# Side-chain choices in a minibinder for a HIT family hydrolase

The target is a HIT family hydrolase from Thermoprotei: MDCVFCKIVRHEGPAYVIYEDEYVIAILDKYPISKGHTLVMPKRHYRVITEMPDDELYHVIRVTKIVASAVIKALNAPGVRIVQNNGAEAGQVIFHVHFHVIPMTGHILGRHHLTDEEGREVSSLLSRTIKEMLSNRQSFKTCP

The starting minibinder is: QEELQKIDLSKVKSPEDFKELREILKELFKEQKEGEEGFDNFLELLDEISDEDVKEIARYYKKHGNFNMLFENSSYAQ

Every structure and binding effect here is computed rather than measured, so read each as a prediction.

## Around the target's Tyr31, Arg47 and Glu89

Incorporating E44A+R59M+L70I+Q78Y is predicted to reduce affinity. Binder Ala44 cannot make glutamate's hydrogen bonds to target Tyr31 and His113, and binder Met59 gives up the salt bridge to target Glu89. Binder Ile70 loses target Val93, while the new terminal tyrosine only grazes the surface. The starting design remains the incumbent, the design each candidate is built on until one beats it.

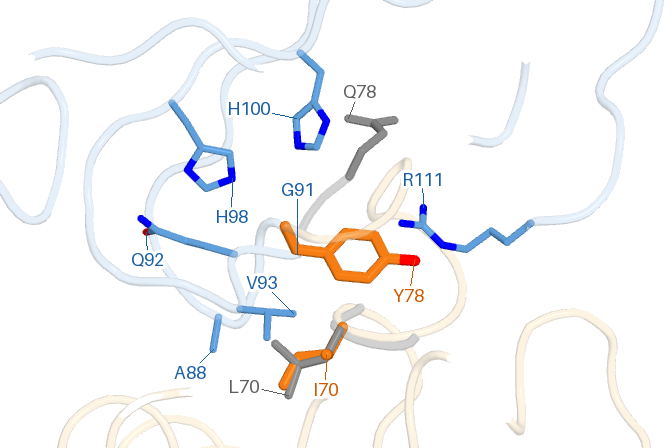
Q78Y and L70I near target Ala88, Val93 and His100, with the old binder overlaid on the new pose, old side chains gray, new ones orange and target residues blue. In every panel, a dashed line is a polar contact in that particular model; the text counts only contacts that most of the models share.

N41D+S50A+E52R+R59Q leaves the binder's modeled hold looser than the incumbent's. Binder Arg52 puts a positive charge beside target Arg47, where glutamate offers a salt bridge, so repulsion is a likely cost. The other swaps weaken or remove contacts with target Arg111, Asp2 and Glu89.

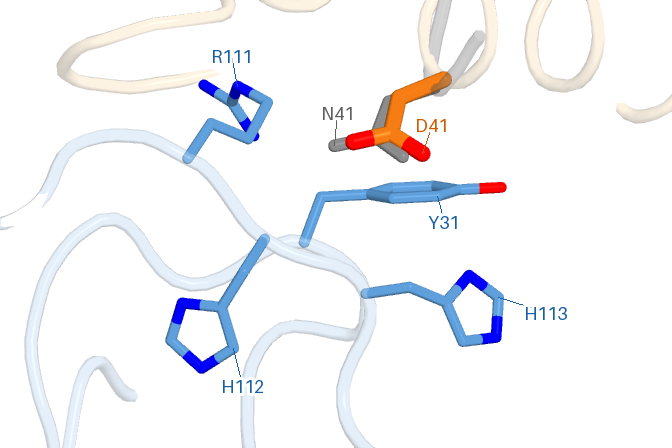
N41D beside target Tyr31, Arg111, His112 and His113.

What E48S+I49V+D53E+L70M produces is weaker predicted binding. Binder Ser48 loses the salt bridge to target Lys30, and the smaller valine draws back from target Val93 and Ile94. Binder Glu53 keeps the hydrogen bond to the backbone of target Phe95 but no longer pairs with target Arg47, although its charge is unchanged.

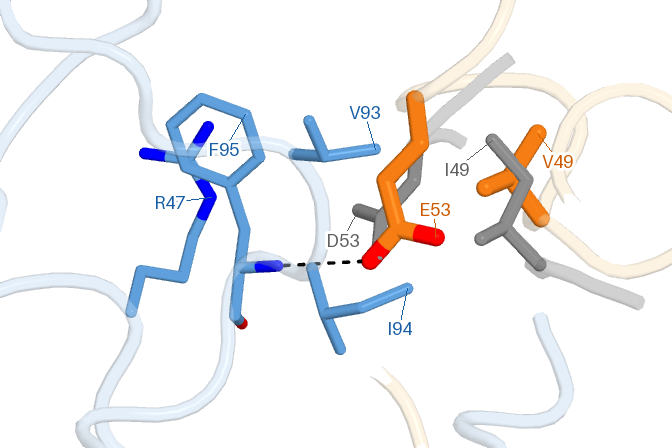
D53E and I49V near target Arg47, Val93, Ile94 and Phe95.

Incorporating N41S+D51N+D53Q+Y76L is expected to reduce affinity sharply. No reliable bound arrangement emerges, so the new contacts are unknown. In the incumbent, binder Asp53 pairs with target Arg47, and binder Tyr76 rests against target Phe5, Lys30, Leu39 and Ile94. Removing both the charge and the ring may contribute.

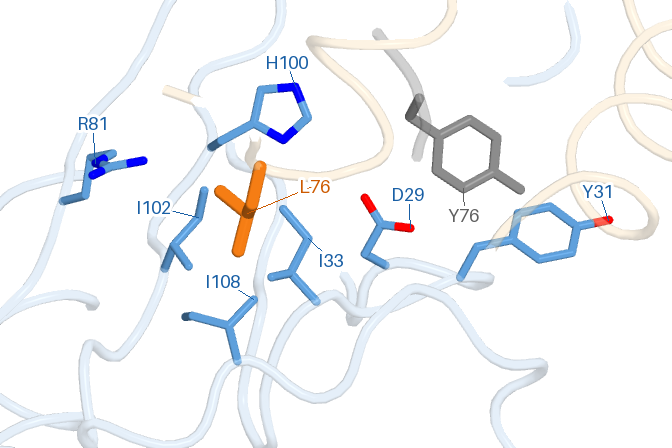
Y76L, overlaid on the earlier pose, near target Tyr31, Ile33, His100 and Ile102.

D47E+D53E+S74R leaves the computed grip looser. The binder shifts, and its Glu53 again fails to bridge to target Arg47. Binder positions 47 and 74 have little contact to lose. The repetition suggests that glutamate's extra methylene misplaces the charge at position 53, though the swap is never tested alone.

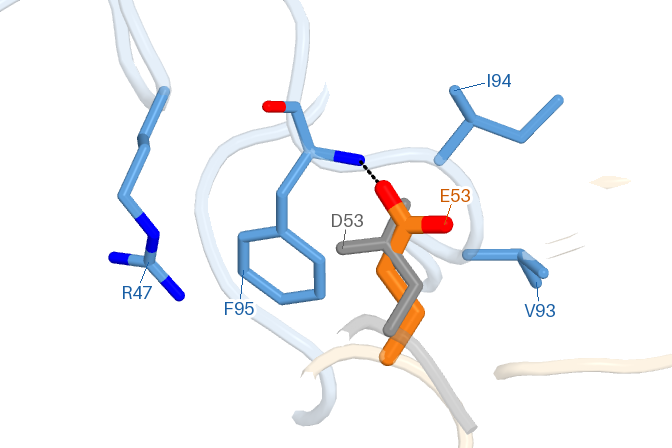
D53E beside target Arg47 and Phe95.

## The target's strands and flanking loops

What F29A+N41I+S75I produces is tighter predicted binding. Binder Ile41 keeps asparagine's contacts with target Tyr31 and Arg111 and adds His112. Binder Ile75 settles against Val83 on a target strand, whereas serine only brushes the target. Added nonpolar packing is a plausible cause; binder position 29 stays out of the interface. This candidate becomes the incumbent, with all its swaps carried forward.

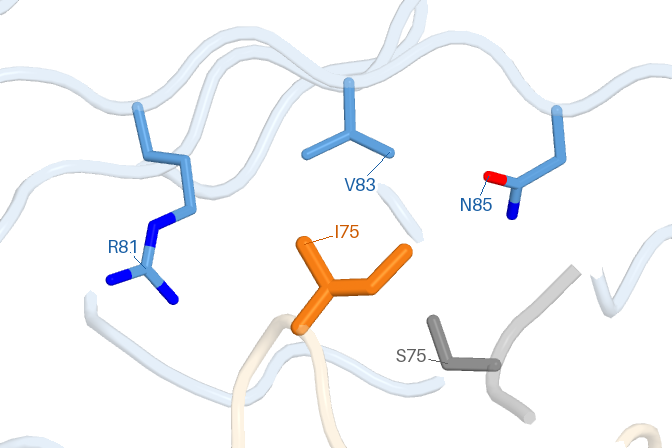
S75I near target Arg81, Val83 and Asn85, with the old binder overlaid on the new pose.

Incorporating D51N+R59K is predicted to leave affinity about the same. Binder Asn51 loses the hydrogen bond to the backbone of target Met1, and binder Lys59 does not keep the salt bridge to target Glu89. A new bridge from binder Glu56 to target Arg47 may compensate, or the lost contacts may matter little. Neither swap is kept.

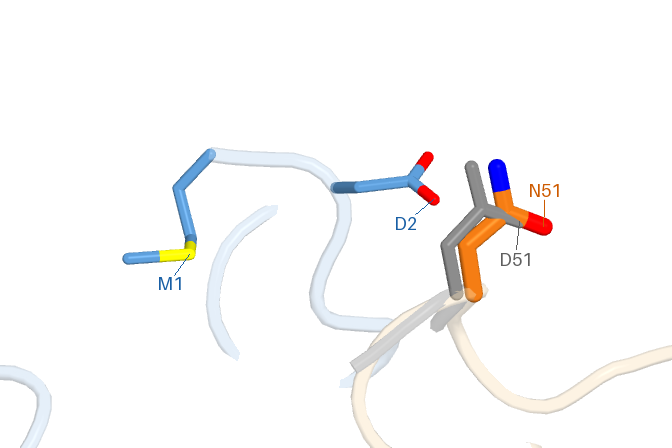
D51N beside target Met1 and Asp2.

E44L+I57V+Y60H leaves the modeled hold looser. Binder Leu44 touches target Tyr31, but its side chain cannot hydrogen-bond to that residue or to target His113. The shorter binder Val57 loses target Val93. These losses apparently outweigh gains that include a hydrogen bond from binder His60 to target Glu89.

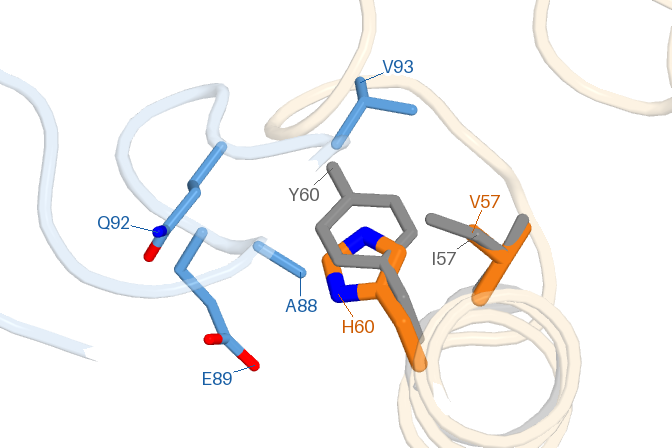
Y60H and I57V near target Ala88, Glu89 and Val93.

What E44K+S50D+Y76F produces is much weaker computed binding. In this incumbent, binder Tyr76 lies against target Ile33 and Ile102 and hydrogen-bonds to target His100. Phenylalanine lacks the hydroxyl and keeps none of these contacts. Binder Lys44 also loses the bond to target Tyr31, and binder Asp50 sets an acid against target Asp2.

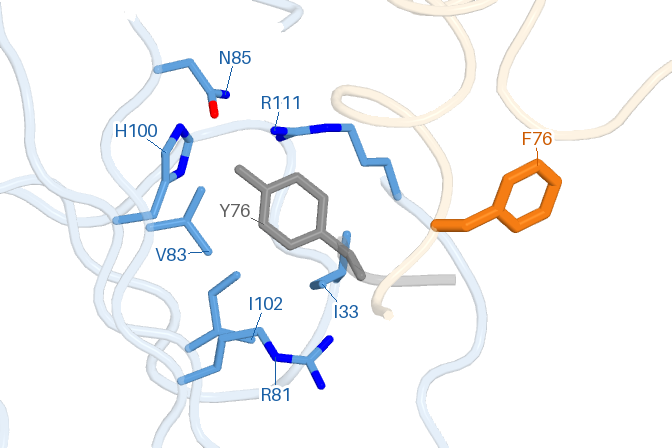
Y76F near target Ile33, His100 and Ile102.

Incorporating D51F+D53M+L70N+I75Y is expected to cut affinity severely. The complex is too uncertain for its contacts to be read. Chemically, binder Met53 cannot form a salt bridge with target Arg47, and binder Asn70 is a polar substitute for a leucine that covers target Ala88, Gly91 and Val93.

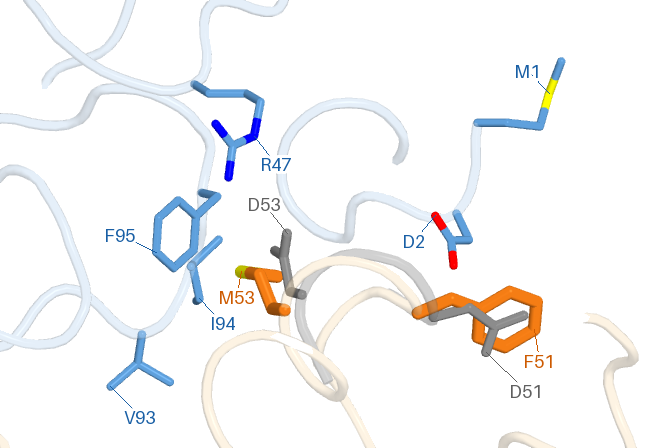
D53M and D51F near target Met1, Arg47 and Phe95.

E37F+D40E+E56A+Y76F leaves the predicted hold looser. Binder Phe37 loses the hydrogen bond to the backbone of target Gly110, while binder Ala56 still meets target Phe95. Binder Phe76 again lacks the bond to target His100 and only skims target Ile33, suggesting that the hydroxyl helps seat the ring in this incumbent.

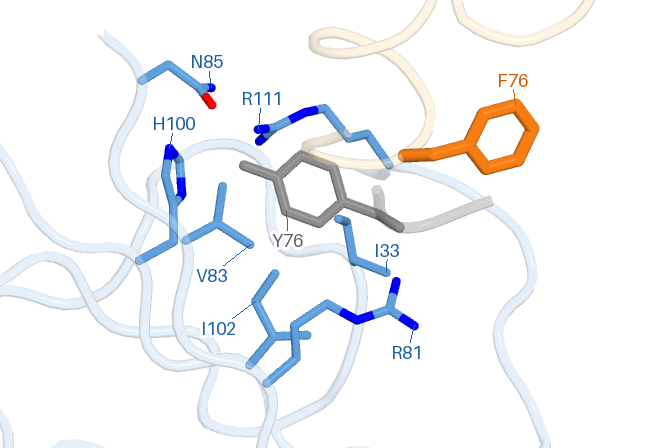
Y76F among target Ile33, Val83, His100 and Ile102.

What R22M+E48N produces is far weaker modeled binding. Binder Glu48 pairs with target Lys30 and hydrogen-bonds to target Tyr31; the shorter, neutral asparagine does neither and touches target Val4 instead. Binder Asp53 also loses its bond to the backbone of target Phe95. Since binder Arg22 hardly reaches the target, position 48 is the likelier cause, though an effect on the binder's fold is possible.

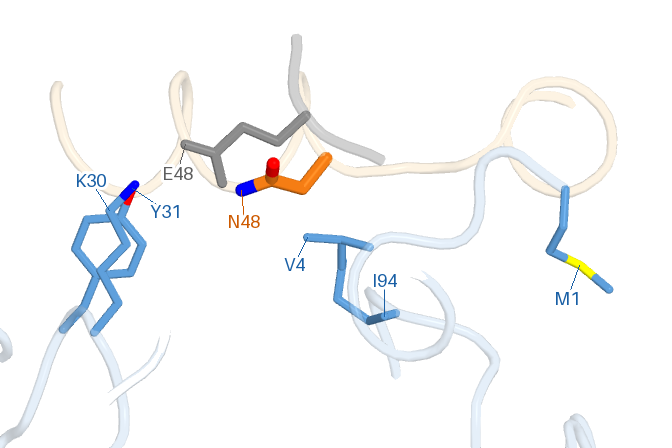
E48N near target Val4, Lys30 and Tyr31.

Incorporating E37K+E72R+S74V+A77M is predicted to boost affinity. Where alanine makes no lasting contact, binder Met77 nestles among target Ile33, Val83, His100, Ile102 and Arg111, and its backbone hydrogen-bonds to target Arg81. A long, flexible, nonpolar side chain seems well suited to this largely hydrophobic patch.

The credit may be shared, however. Binder Val74 gains packing against target Gly91 and a backbone hydrogen bond to target Arg111. Binder Lys37 bonds to the target backbone at Leu109 instead of Gly110, while binder Arg72 finds no partner. This candidate is the new incumbent.

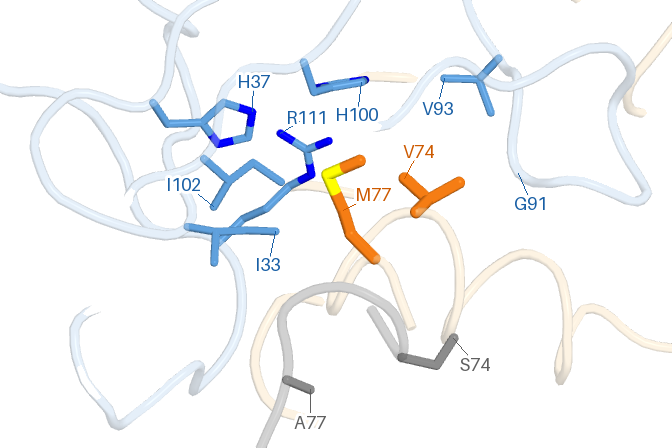
A77M and S74V near target Ile33, Gly91, His100 and Ile102, with the old binder overlaid on the new pose.

## The target's Ala88 to Phe95 stretch and its neighbors

E56R+K63G leaves the computed hold looser. Binder Arg56 still touches target Phe95, but brings a like charge close to target Arg47, which loses its salt bridge with binder Asp53. Binder Gly63 gives up only a faint contact with target Glu89, although glycine may also destabilize the helix.

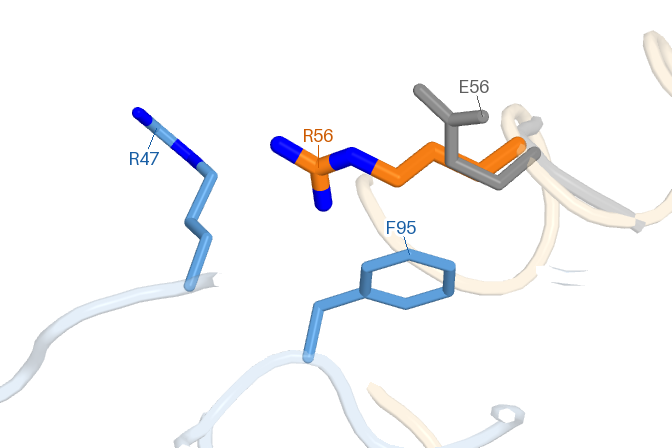
E56R beside target Arg47 and Phe95.

What L45I+N73M produces is tighter predicted binding. Binder Ile45 retains leucine's contact with target Tyr31 and also reaches target Val93. Binder Met73 spreads over target Glu89, Ala90 and Gly91, where asparagine meets only the glycine. Binder Val74 gains target Val93 too. Closer nonpolar packing probably explains the improvement, and both swaps enter the incumbent.

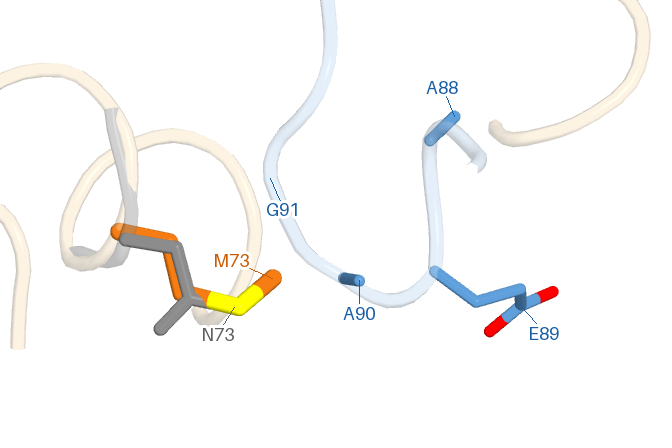
N73M along target Ala88, Glu89, Ala90 and Gly91.

Incorporating K37W+S50K+L70S is expected to reduce affinity greatly. Binder Trp37 loses target Leu109, and the small, polar binder Ser70 abandons target Gly91 and Val93. Binder Lys50 touches target Cys3 instead of Asp2. Hydrogen bonds to the target backbone at Phe95 and Arg111 also disappear, so the disturbance extends beyond the swapped sites.

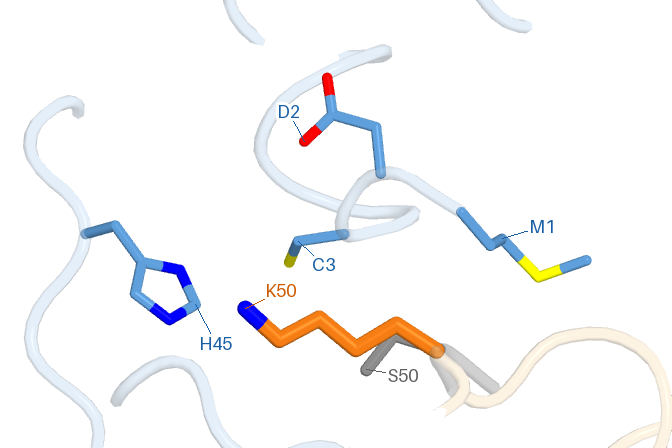
S50K near target Met1, Asp2 and Cys3.

I41H+D51W+D53Y+I75E leaves the modeled grip far looser. With no trustworthy placement of the binder, any explanation is tentative. Bulky rings replace the short acids that engage target Met1, Arg47 and Phe95, and polar side chains replace the isoleucines adopted earlier.

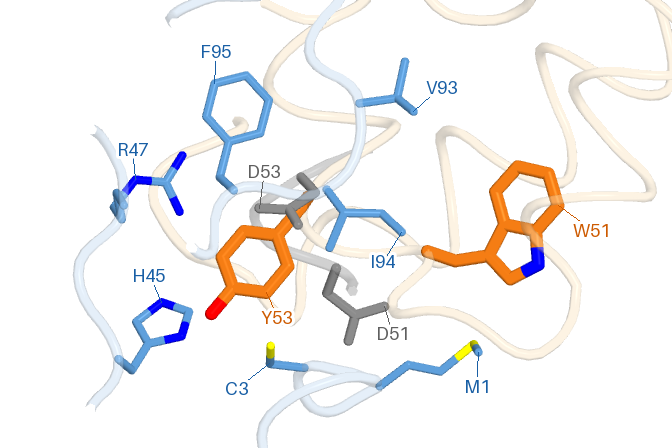
D53Y and D51W, overlaid on the earlier pose, near target Met1, Arg47 and Phe95.

What D53Y+K63Y produces is much weaker predicted binding, again without a dependable complex. The incumbent's Asp53 and Lys63 form salt bridges with target Arg47 and Glu89, respectively, and neutral tyrosine can replace neither. Every candidate that changes binder Asp53 fares worse, which points to that site without isolating it.

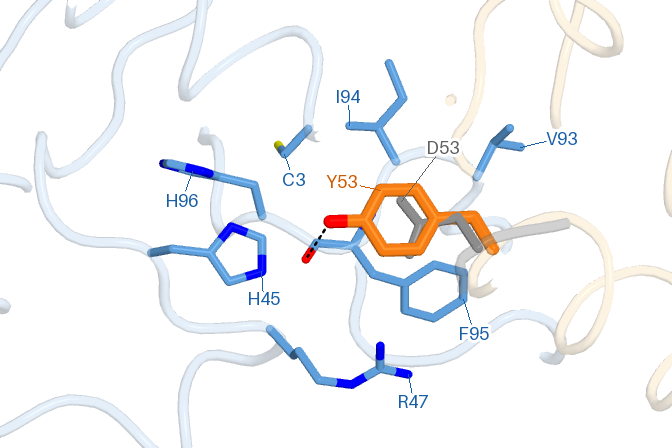
D53Y near target Arg47, Ile94 and Phe95.

Incorporating E48D+E52R+I57V+M73L is predicted to lower affinity steeply. Binder Asp48 preserves the polar bonds to target Lys30 and Tyr31 but loses packing against the ring. Binder Val57 retreats from target Val93, binder Leu73 loses target Glu89, and binder Arg52 faces the like charge of target Arg47. Small packing losses probably add to the repulsion, and the incumbent stands.

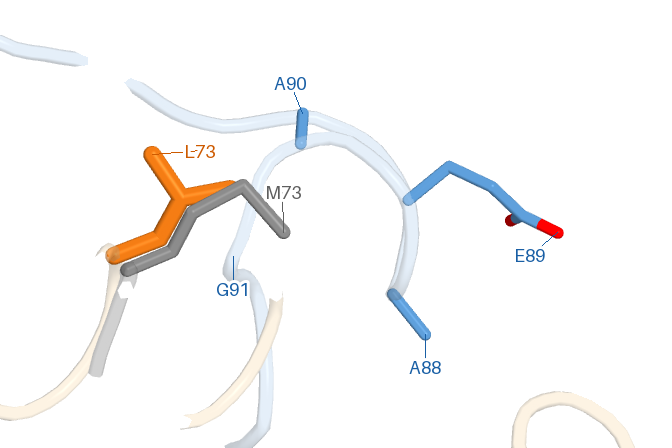
M73L beside target Glu89, Ala90 and Gly91.

## The whole interface

The best design carries F29A+N41I+S75I, E37K+E72R+S74V+A77M and L45I+N73M, and is predicted to bind far better than the start: QEELQKIDLSKVKSPEDFKELREILKELAKEQKEGEKGFDIFLEILDEISDEDVKEIARYYKKHGNFNMLFRMVIYMQ

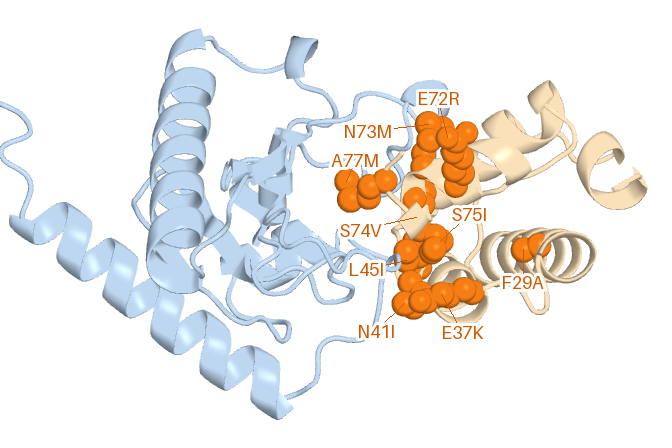
The final complex, with the target pale blue, the binder pale orange and side chains that differ from the start as orange spheres.

The predictions favor keeping a set of binder acids: a short Asp53 for target Arg47 and the Phe95 backbone, Glu48 for target Lys30 and Tyr31, and Glu44 for target Tyr31 and His113. Around them, they favor nonpolar side chains with enough reach. Binder Ile41 and Ile45 meet target Tyr31; binder Ile57, Leu70, Met73 and Val74 lie along the target's Glu89 to Val93 stretch; and binder Met77 covers target Ile33, Val83 and Ile102. Tyrosine appears preferable at binder position 76, though it ends up beside target Leu109 and Gly110, a setting in which no replacement is tested.

The predictions disfavor arginine near target Arg47, bulky or neutral replacements for binder Asp53, and smaller side chains facing target Val93. Because every candidate combines swaps, these preferences are inferences, firmest where the same pattern recurs.